Scientist: The target is a PilZ domain-containing protein from Terriglobus roseus: MPPNPPSLVTDPMRNSVRFPLRLNVHVDTENGPVDALTEDISSSGVQFVMPWAPPINSRLAWTLVLPGDIMGSPEDVSVNCVGRVVWHRPGIVGKQVGVVIDGYRIGDIAHG

The starting design is a 75-residue minibinder: SSEEEELERLINKFEFDIPLLIASSGSKDYPRKAREVLKNLKENLDPEQIEAVLERLPPPPRERFIKIIEDFLNQ

Structure prediction before any mutation:
Amino acid sequence: MPPNPPSLVTDPMRNSVRFPLRLNVHVDTENGPVDALTEDISSSGVQFVMPWAPPINSRLAWTLVLPGDIMGSPEDVSVNCVGRVVWHRPGIVGKQVGVVIDGYRIGDIAHG
Amino acid sequence: SSEEEELERLINKFEFDIPLLIASSGSKDYPRKAREVLKNLKENLDPEQIEAVLERLPPPPRERFIKIIEDFLNQ
Repeated sequence: MPPNPPSLVTDPMRNSVRFPLRLNVHVDTENGPVDALTEDISSSGVQFVMPWAPPINSRLAWTLVLPGDIMGSPEDVSVNCVGRVVWHRPGIVGKQVGVVIDGYRIGDIAHG
Repeated sequence: SSEEEELERLINKFEFDIPLLIASSGSKDYPRKAREVLKNLKENLDPEQIEAVLERLPPPPRERFIKIIEDFLNQ
């Protein structure tokens, strides 16, 4: 598999929409937690900005928290994600890190 | 079985995309992204499968997405 930025090659539908959402996240890495900012998010991957880059192929875990008021809910909506690093490069502030999503689960929210 | 796996993958993809679309509703690109999500939905799923996607969403994102459909397809 190519180790470059997330691409349609890892999504057989070829229809992934990228959302330019800048969310602060705590990312669990093999070398401990790191505070990161998302730059864009799709169903196949996330581009992060981090102070340092985990190794290629290392596993990451993070939770996207979407505010409940935007989602129409009294509670925030959590999306728990796991993935692996496929590329990184220097950025203006820290490192840009490309991650493919290997799995996710949307949190359960009780409503009427 | 590979048809069932492909359908599950599509449903999961939209289950992921729809909350993110809603979260991006304040962005300048939102109308274009909304049309893109809706185009992908229509091109890849029949009405029964679209209902399956809606049923997988928690009710608040589901209701918000129904309104997005109304806003962009009823004009």

Where do they meet?

Colleague: The binder's first helix lies across a largely nonpolar target surface including Phe19, Leu21, Ile41, Leu66, Val79 and Tyr104. Its second helix meets target Val17, and its fourth reaches target Asp69 through Ser73. All structures and binding effects here are computed predictions, not experimental findings.

Scientist: I'm tempted to drop p.Phe16Ser+p.Pro60Leu. Would that mean missing a better binder?

Colleague: No, predicted binding falls sharply, with no reliable pose. Binder Phe16 sits among target Ile41, Val79, Ile101 and Tyr104, a hollow that serine probably cannot fill. Replacing binder Pro60, beside target Gly72, may also contribute.

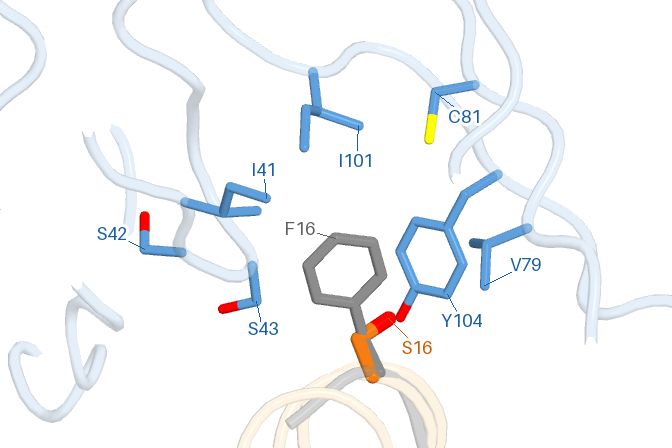
p.Phe16Ser overlaid on the earlier pose, with the old side chain gray, the new orange, and target residues including Ile41 and Tyr104 blue. These views use one predicted model apiece and draw its polar contacts as dashes; a bond that most other predictions lack is treated as absent in the text.

Scientist: Does p.Lys13Leu+p.Asp17Ser weaken or strengthen binding?

Colleague: It greatly weakens modelled binding, leaving placement uncertain. In the starting design, binder Lys13 touches target Met13 and Asp17 touches target Phe19. Both charges disappear together, so neither can be singled out.

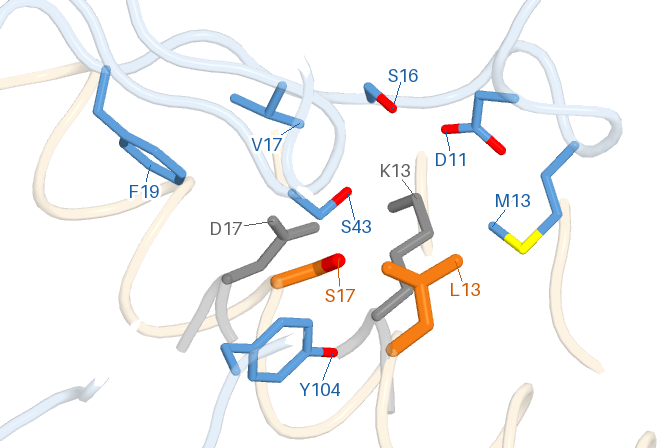
p.Lys13Leu+p.Asp17Ser overlaid on the earlier pose, near target Met13 and Phe19.

Scientist: Estimate whether p.Glu15Arg+p.Leu20Tyr improves, impairs or maintains binding.

Colleague: It likely impairs it severely, and no convincing complex emerges. Binder Leu20 nestles among target Phe19, Leu21, Ile41 and Leu66, where tyrosine may be too bulky. The binder's charge beside target Ile106 also reverses.

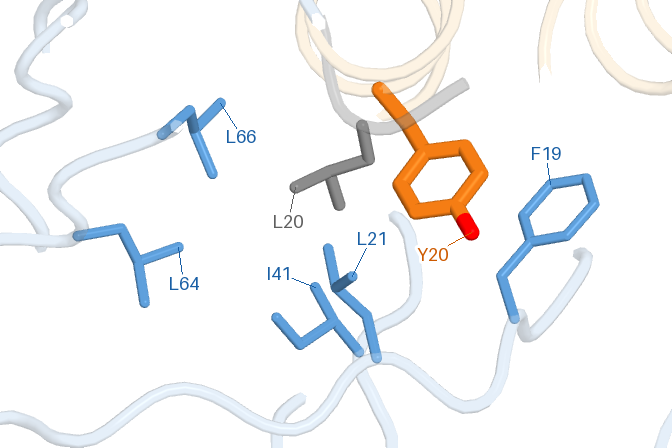
p.Leu20Tyr among target Phe19, Leu21, Ile41 and Leu66.

Scientist: Would skipping p.Glu15Gln+p.Asp17Asn cost us a better binder?

Colleague: No, it is predicted to be far worse. Both amides keep their contacts, with target Ile106 and Phe19 respectively, but binder Leu20 loses target Leu66 and binder Ser24 loses target Leu21. The negative charges may help seat the helix.

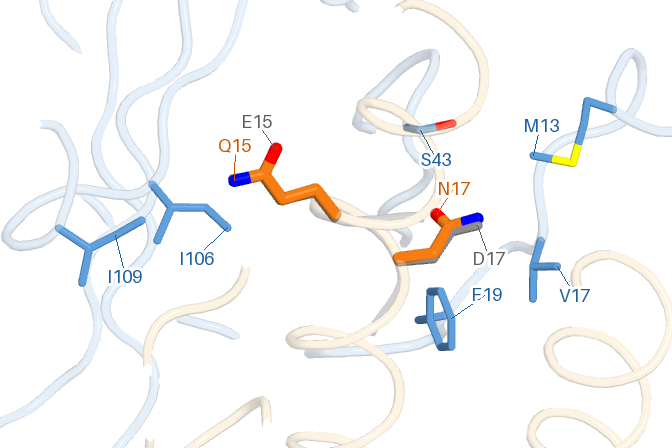
p.Glu15Gln+p.Asp17Asn near target Ile106 and Phe19.

Scientist: Is binding weaker or stronger with p.Phe16Ile+p.Ala23Lys?

Colleague: Much weaker in the model, without a dependable pose. Isoleucine is nonpolar, but its branching near the backbone may suit the hollow poorly. Binder Ala23 faces target Leu21 and Leu66, probably an awkward place for a long, charged lysine.

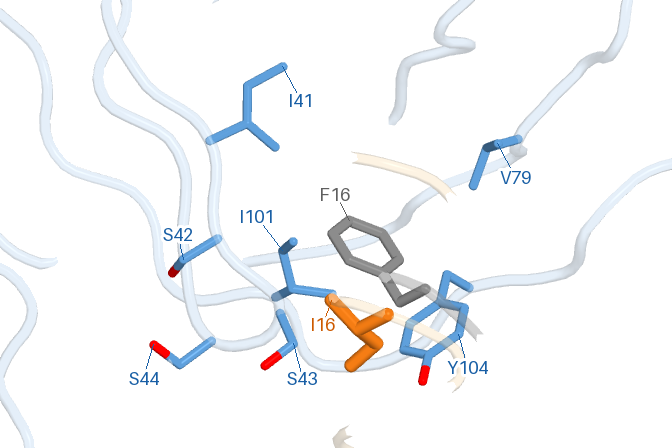
p.Phe16Ile overlaid on the earlier pose, near target Ile41, Val79 and Tyr104.

Scientist: What is your estimate for p.Arg9Met+p.Asp17Tyr?

Colleague: Likely a large loss, with the binding mode unresolved. Methionine cannot keep binder Arg9's salt bridge to target Asp11, and tyrosine might crowd target Phe19.

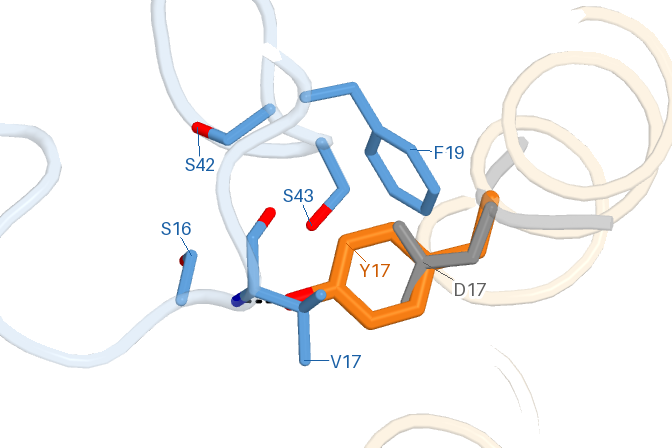
p.Asp17Tyr near target Phe19 and Ser43.

Scientist: Can I drop p.Phe16Pro+p.Ala23Leu without missing anything?

Colleague: Yes, expected binding collapses and no clear pose remains. Proline removes the binder's ring from the hollow and probably distorts its first helix, while leucine may overfill the space beside target Leu66.

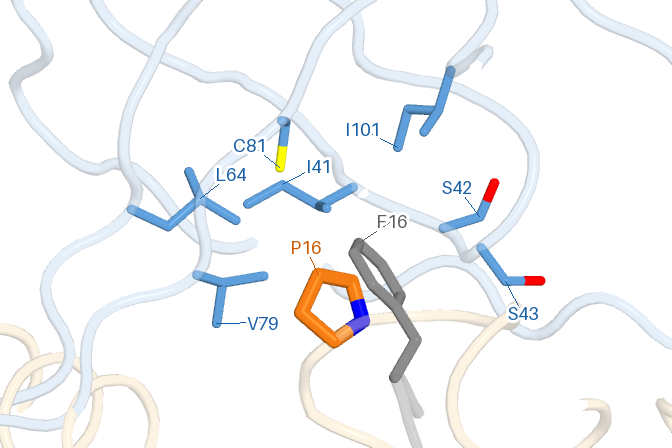
p.Phe16Pro overlaid on the earlier pose, near target Ile41, Val79 and Ile101.

Scientist: Does p.Ser25Trp+p.Asn40His weaken or strengthen binding?

Colleague: It weakens predicted binding greatly, with no settled placement. Binder Ser25, in a loop, only grazes target Ile70, and binder Asn40 only grazes target Asn15 and Val17. Such light contacts don't explain the loss.

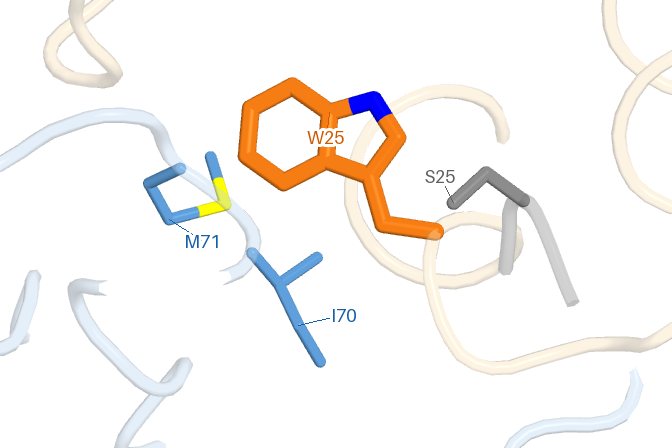
p.Ser25Trp overlaid on the earlier pose, near target Ile70 and Met71.

Scientist: How would you expect p.Asn12Trp+p.Leu21Ile to fare?

Colleague: Far worse, by prediction. Binder Trp12 keeps the backbone hydrogen bond to target Tyr104 and adds packing and further hydrogen bonding there, while binder Ile21 still touches target Phe19. Binder Leu20 loses target Leu66, but the contacts don't clearly account for the drop.

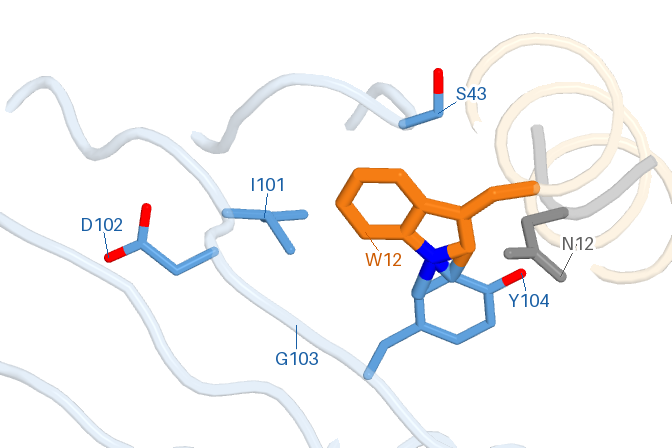
p.Asn12Trp near target Gly103 and Tyr104.

Scientist: If I leave out p.Phe16Glu+p.Leu20Met, do I miss a better binder?

Colleague: No, computed binding declines steeply and the pose is unreliable. Burying glutamate in the hollow by target Val79 is probably costly, which obscures how methionine suits the patch around target Phe19 and Ile41.

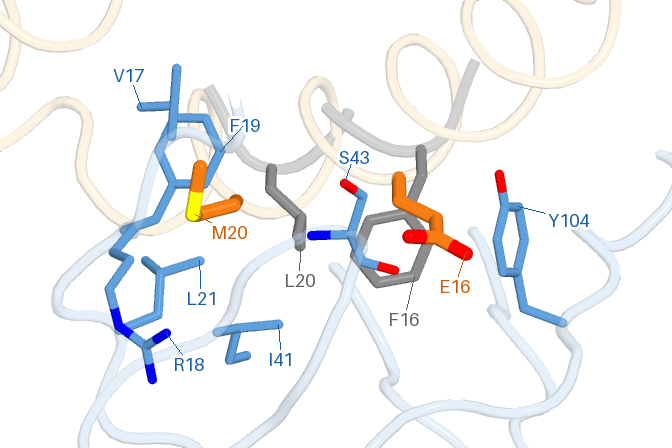
p.Phe16Glu+p.Leu20Met overlaid on the earlier pose, near target Phe19, Ile41 and Tyr104.

Scientist: Does p.Glu6Arg+p.Phe16Met weaken or strengthen binding?

Colleague: It strengthens predicted binding and becomes the running best. Binder Met16 touches target Ser43, Val79 and Tyr104, giving up Ile41, Ser42 and Ile101. Binder Asp17 trades target Phe19 for a hydrogen bond to Ser43, and binder Ser24 picks up Phe19, though binder Lys13 loses its bond to target Tyr104. Flexible methionine may let the helix settle differently. Binder position 6 has no steady contact either way, but its charge reversal could contribute.

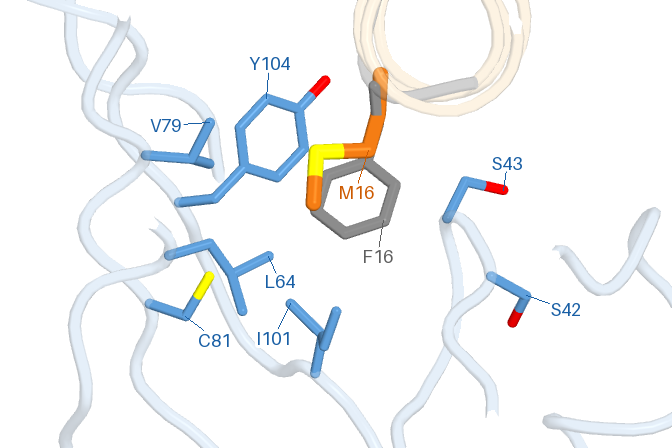
p.Phe16Met near target Ser43, Val79 and Tyr104.

Scientist: On that background, estimate the effect of p.Ile22Met+p.Arg64Asn.

Colleague: It likely impairs binding. Binder Met22 keeps target Met71 but loses Ile70. Binder Arg64 hydrogen-bonds to target Ile70's backbone and rests against Met71 and Gly72, whereas the shorter asparagine only bonds to Met71's backbone. The hold on this stretch seems to loosen.

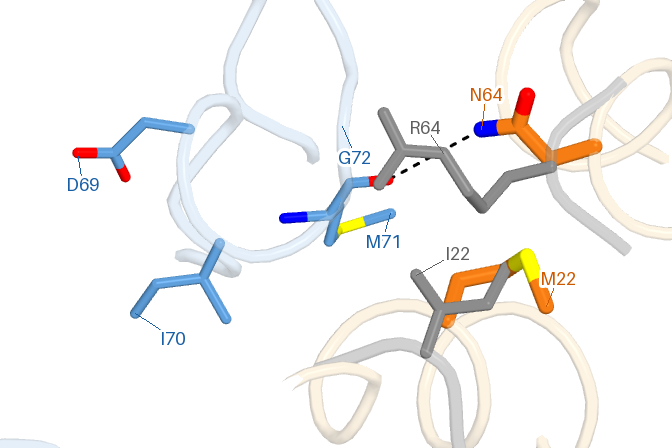
p.Ile22Met+p.Arg64Asn near target Ile70, Met71 and Gly72.

Scientist: I'm tempted to drop p.Arg56Glu+p.Arg64Leu. Would I be missing something?

Colleague: No, modelled binding is far worse, with no trustworthy pose. Leucine's side chain cannot replace binder Arg64's hydrogen bond. Binder Arg56 only brushes target His111, though reversing its charge may matter too.

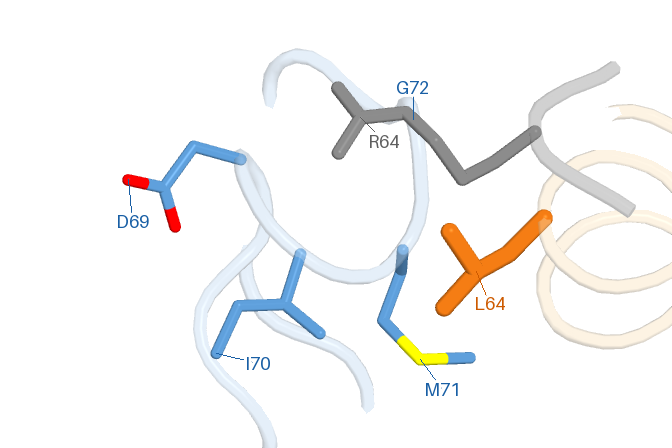
p.Arg64Leu near target Asp69 through Gly72.

Scientist: Is binding weaker or stronger with p.Pro58Met+p.Arg64Asn?

Colleague: Weaker, the model predicts. In the binder's loop, Pro58 rests on target Ile106, which methionine only skims. Binder Asn64 again bonds just to target Met71's backbone. The repeated decline suggests arginine's reach matters, although the edit never appears alone.

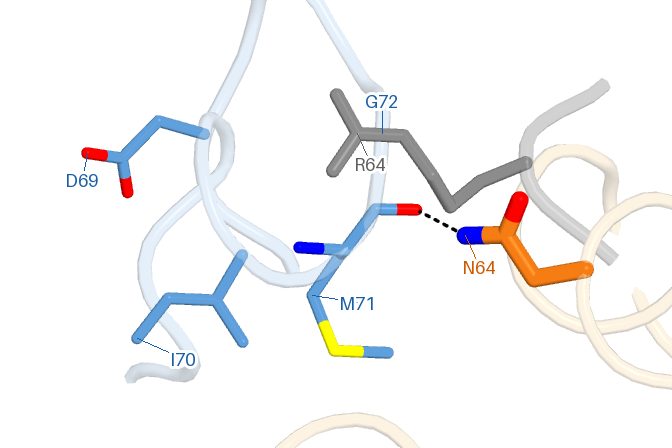
p.Arg64Asn near target Ile70, Met71 and Gly72.

Scientist: Does p.Asn12Lys+p.Pro60Gly improve, impair or maintain binding?

Colleague: It likely improves it, and both edits join the running best. Binder Lys12 gives up target His111 but keeps the backbone bond to Tyr104 and now leans on that residue. Binder Gly60 makes only faint contact where proline pressed on target Gly72 and Ser73. That may allow closer seating, since binder Pro61 gains target Val77, Arg64 bonds to target Asp69's backbone, and Met16 gains target Ile101. The credit can't be divided.

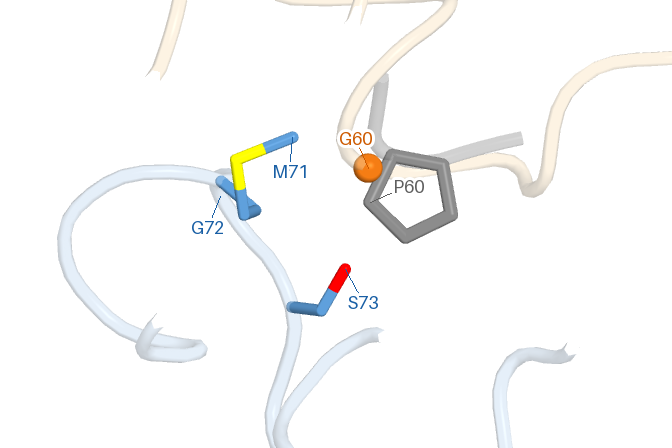
p.Pro60Gly near target Met71, Gly72 and Ser73.

Scientist: Would dropping p.Ser25Ala+p.Pro61His mean missing a better binder?

Colleague: No, predicted binding is about the same, so the running best stands. Binder Ala25 loses serine's slight touch on target Ile70, and binder His61 keeps target Val77 while exchanging Met71 for Pro74. Gains and losses elsewhere appear to balance.

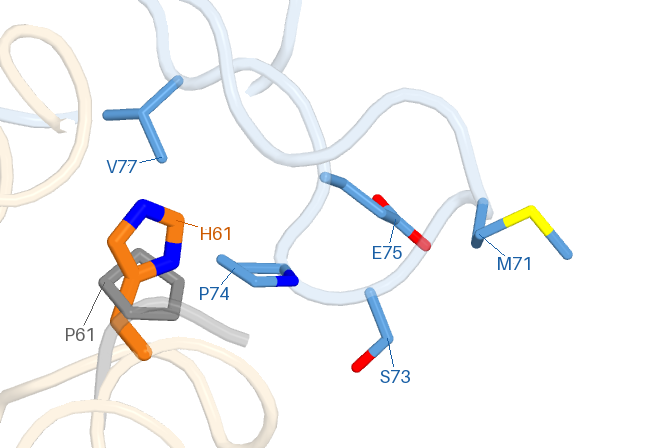
p.Pro61His near target Met71, Pro74 and Val77.

Scientist: Does p.Met16Gln+p.Leu21Gly weaken or strengthen binding?

Colleague: It sharply weakens expected binding, and the pose becomes doubtful. Glutamine resembles methionine in length but brings a polar amide toward target Val79 and Ile101. Glycine removes binder Leu21's packing on target Phe19 and may destabilize the helix.

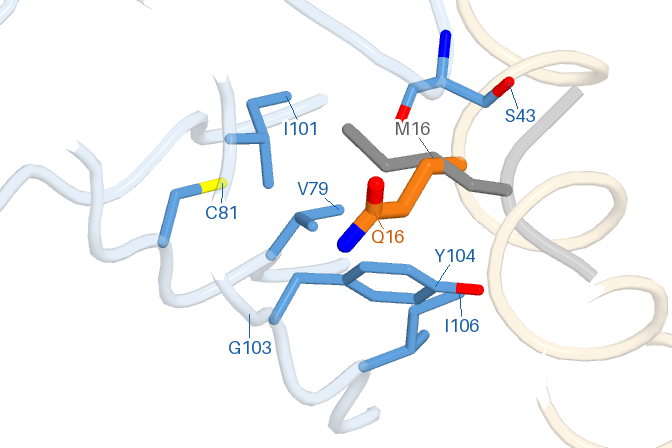
p.Met16Gln overlaid on the earlier pose, near target Val79, Ile101 and Tyr104.

Scientist: What is your estimate for p.Ala23Ile+p.Val37Ala?

Colleague: Likely a large loss. Binder Ile23 keeps target Leu21 and Leu66 and adds Pro67, Ile70 and Met71. However, binder Ala37 loses valine's packing on target Val17 and Phe19, and binder Ser24 also loses Phe19. Either crowding or the lost packing could be responsible.

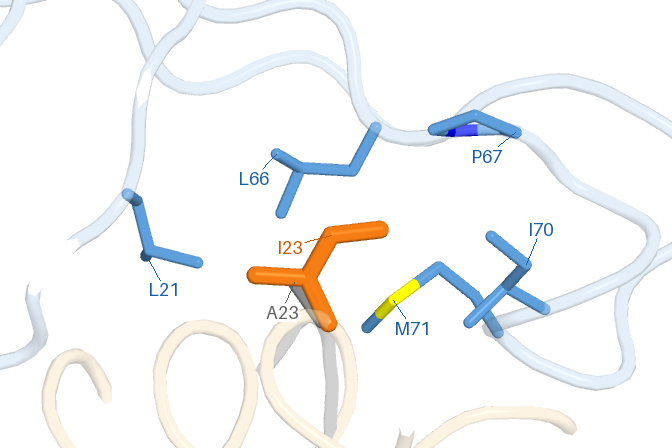
p.Ala23Ile near target Leu21, Leu66 and Ile70.

Scientist: Which design is best overall?

Colleague: The one carrying p.Glu6Arg+p.Asn12Lys+p.Phe16Met+p.Pro60Gly, with a confidently modelled interface and far better predicted binding than the start: SSEEERLERLIKKFEMDIPLLIASSGSKDYPRKAREVLKNLKENLDPEQIEAVLERLPPGPRERFIKIIEDFLNQ

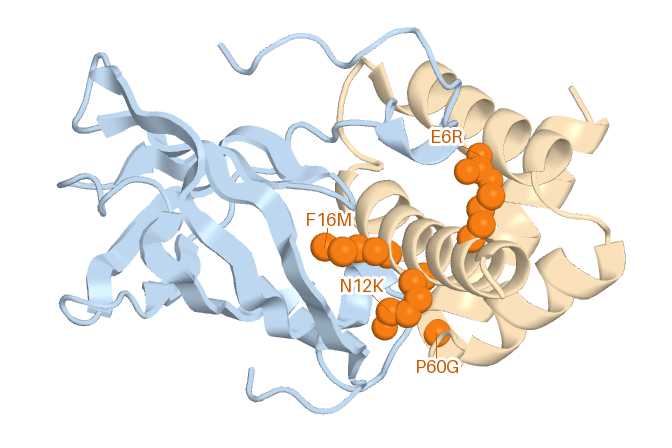
The final complex, with the target pale blue, the binder pale orange and changed side chains as orange spheres.

Scientist: What does this target want from a binder?

Colleague: With every edit paired, the lessons are inferences. The predictions favor a long, flexible, nonpolar methionine at binder position 16, against target Val79, Ile101 and Tyr104. They favor binder Leu20, Leu21 and Val37 around target Phe19, a small Ala23 by target Leu66, and Asp17 bonding to target Ser43. At the edges, they favor binder Lys12 on target Tyr104 together with Gly60, and Arg64 reaching the backbone of target Asp69 and Ile70.

They disfavor polar residues, proline or isoleucine at binder position 16, replacing Asp17 or Leu20, enlarging Ala23 and shortening Arg64. Extra contacts alone do not assure better predicted binding.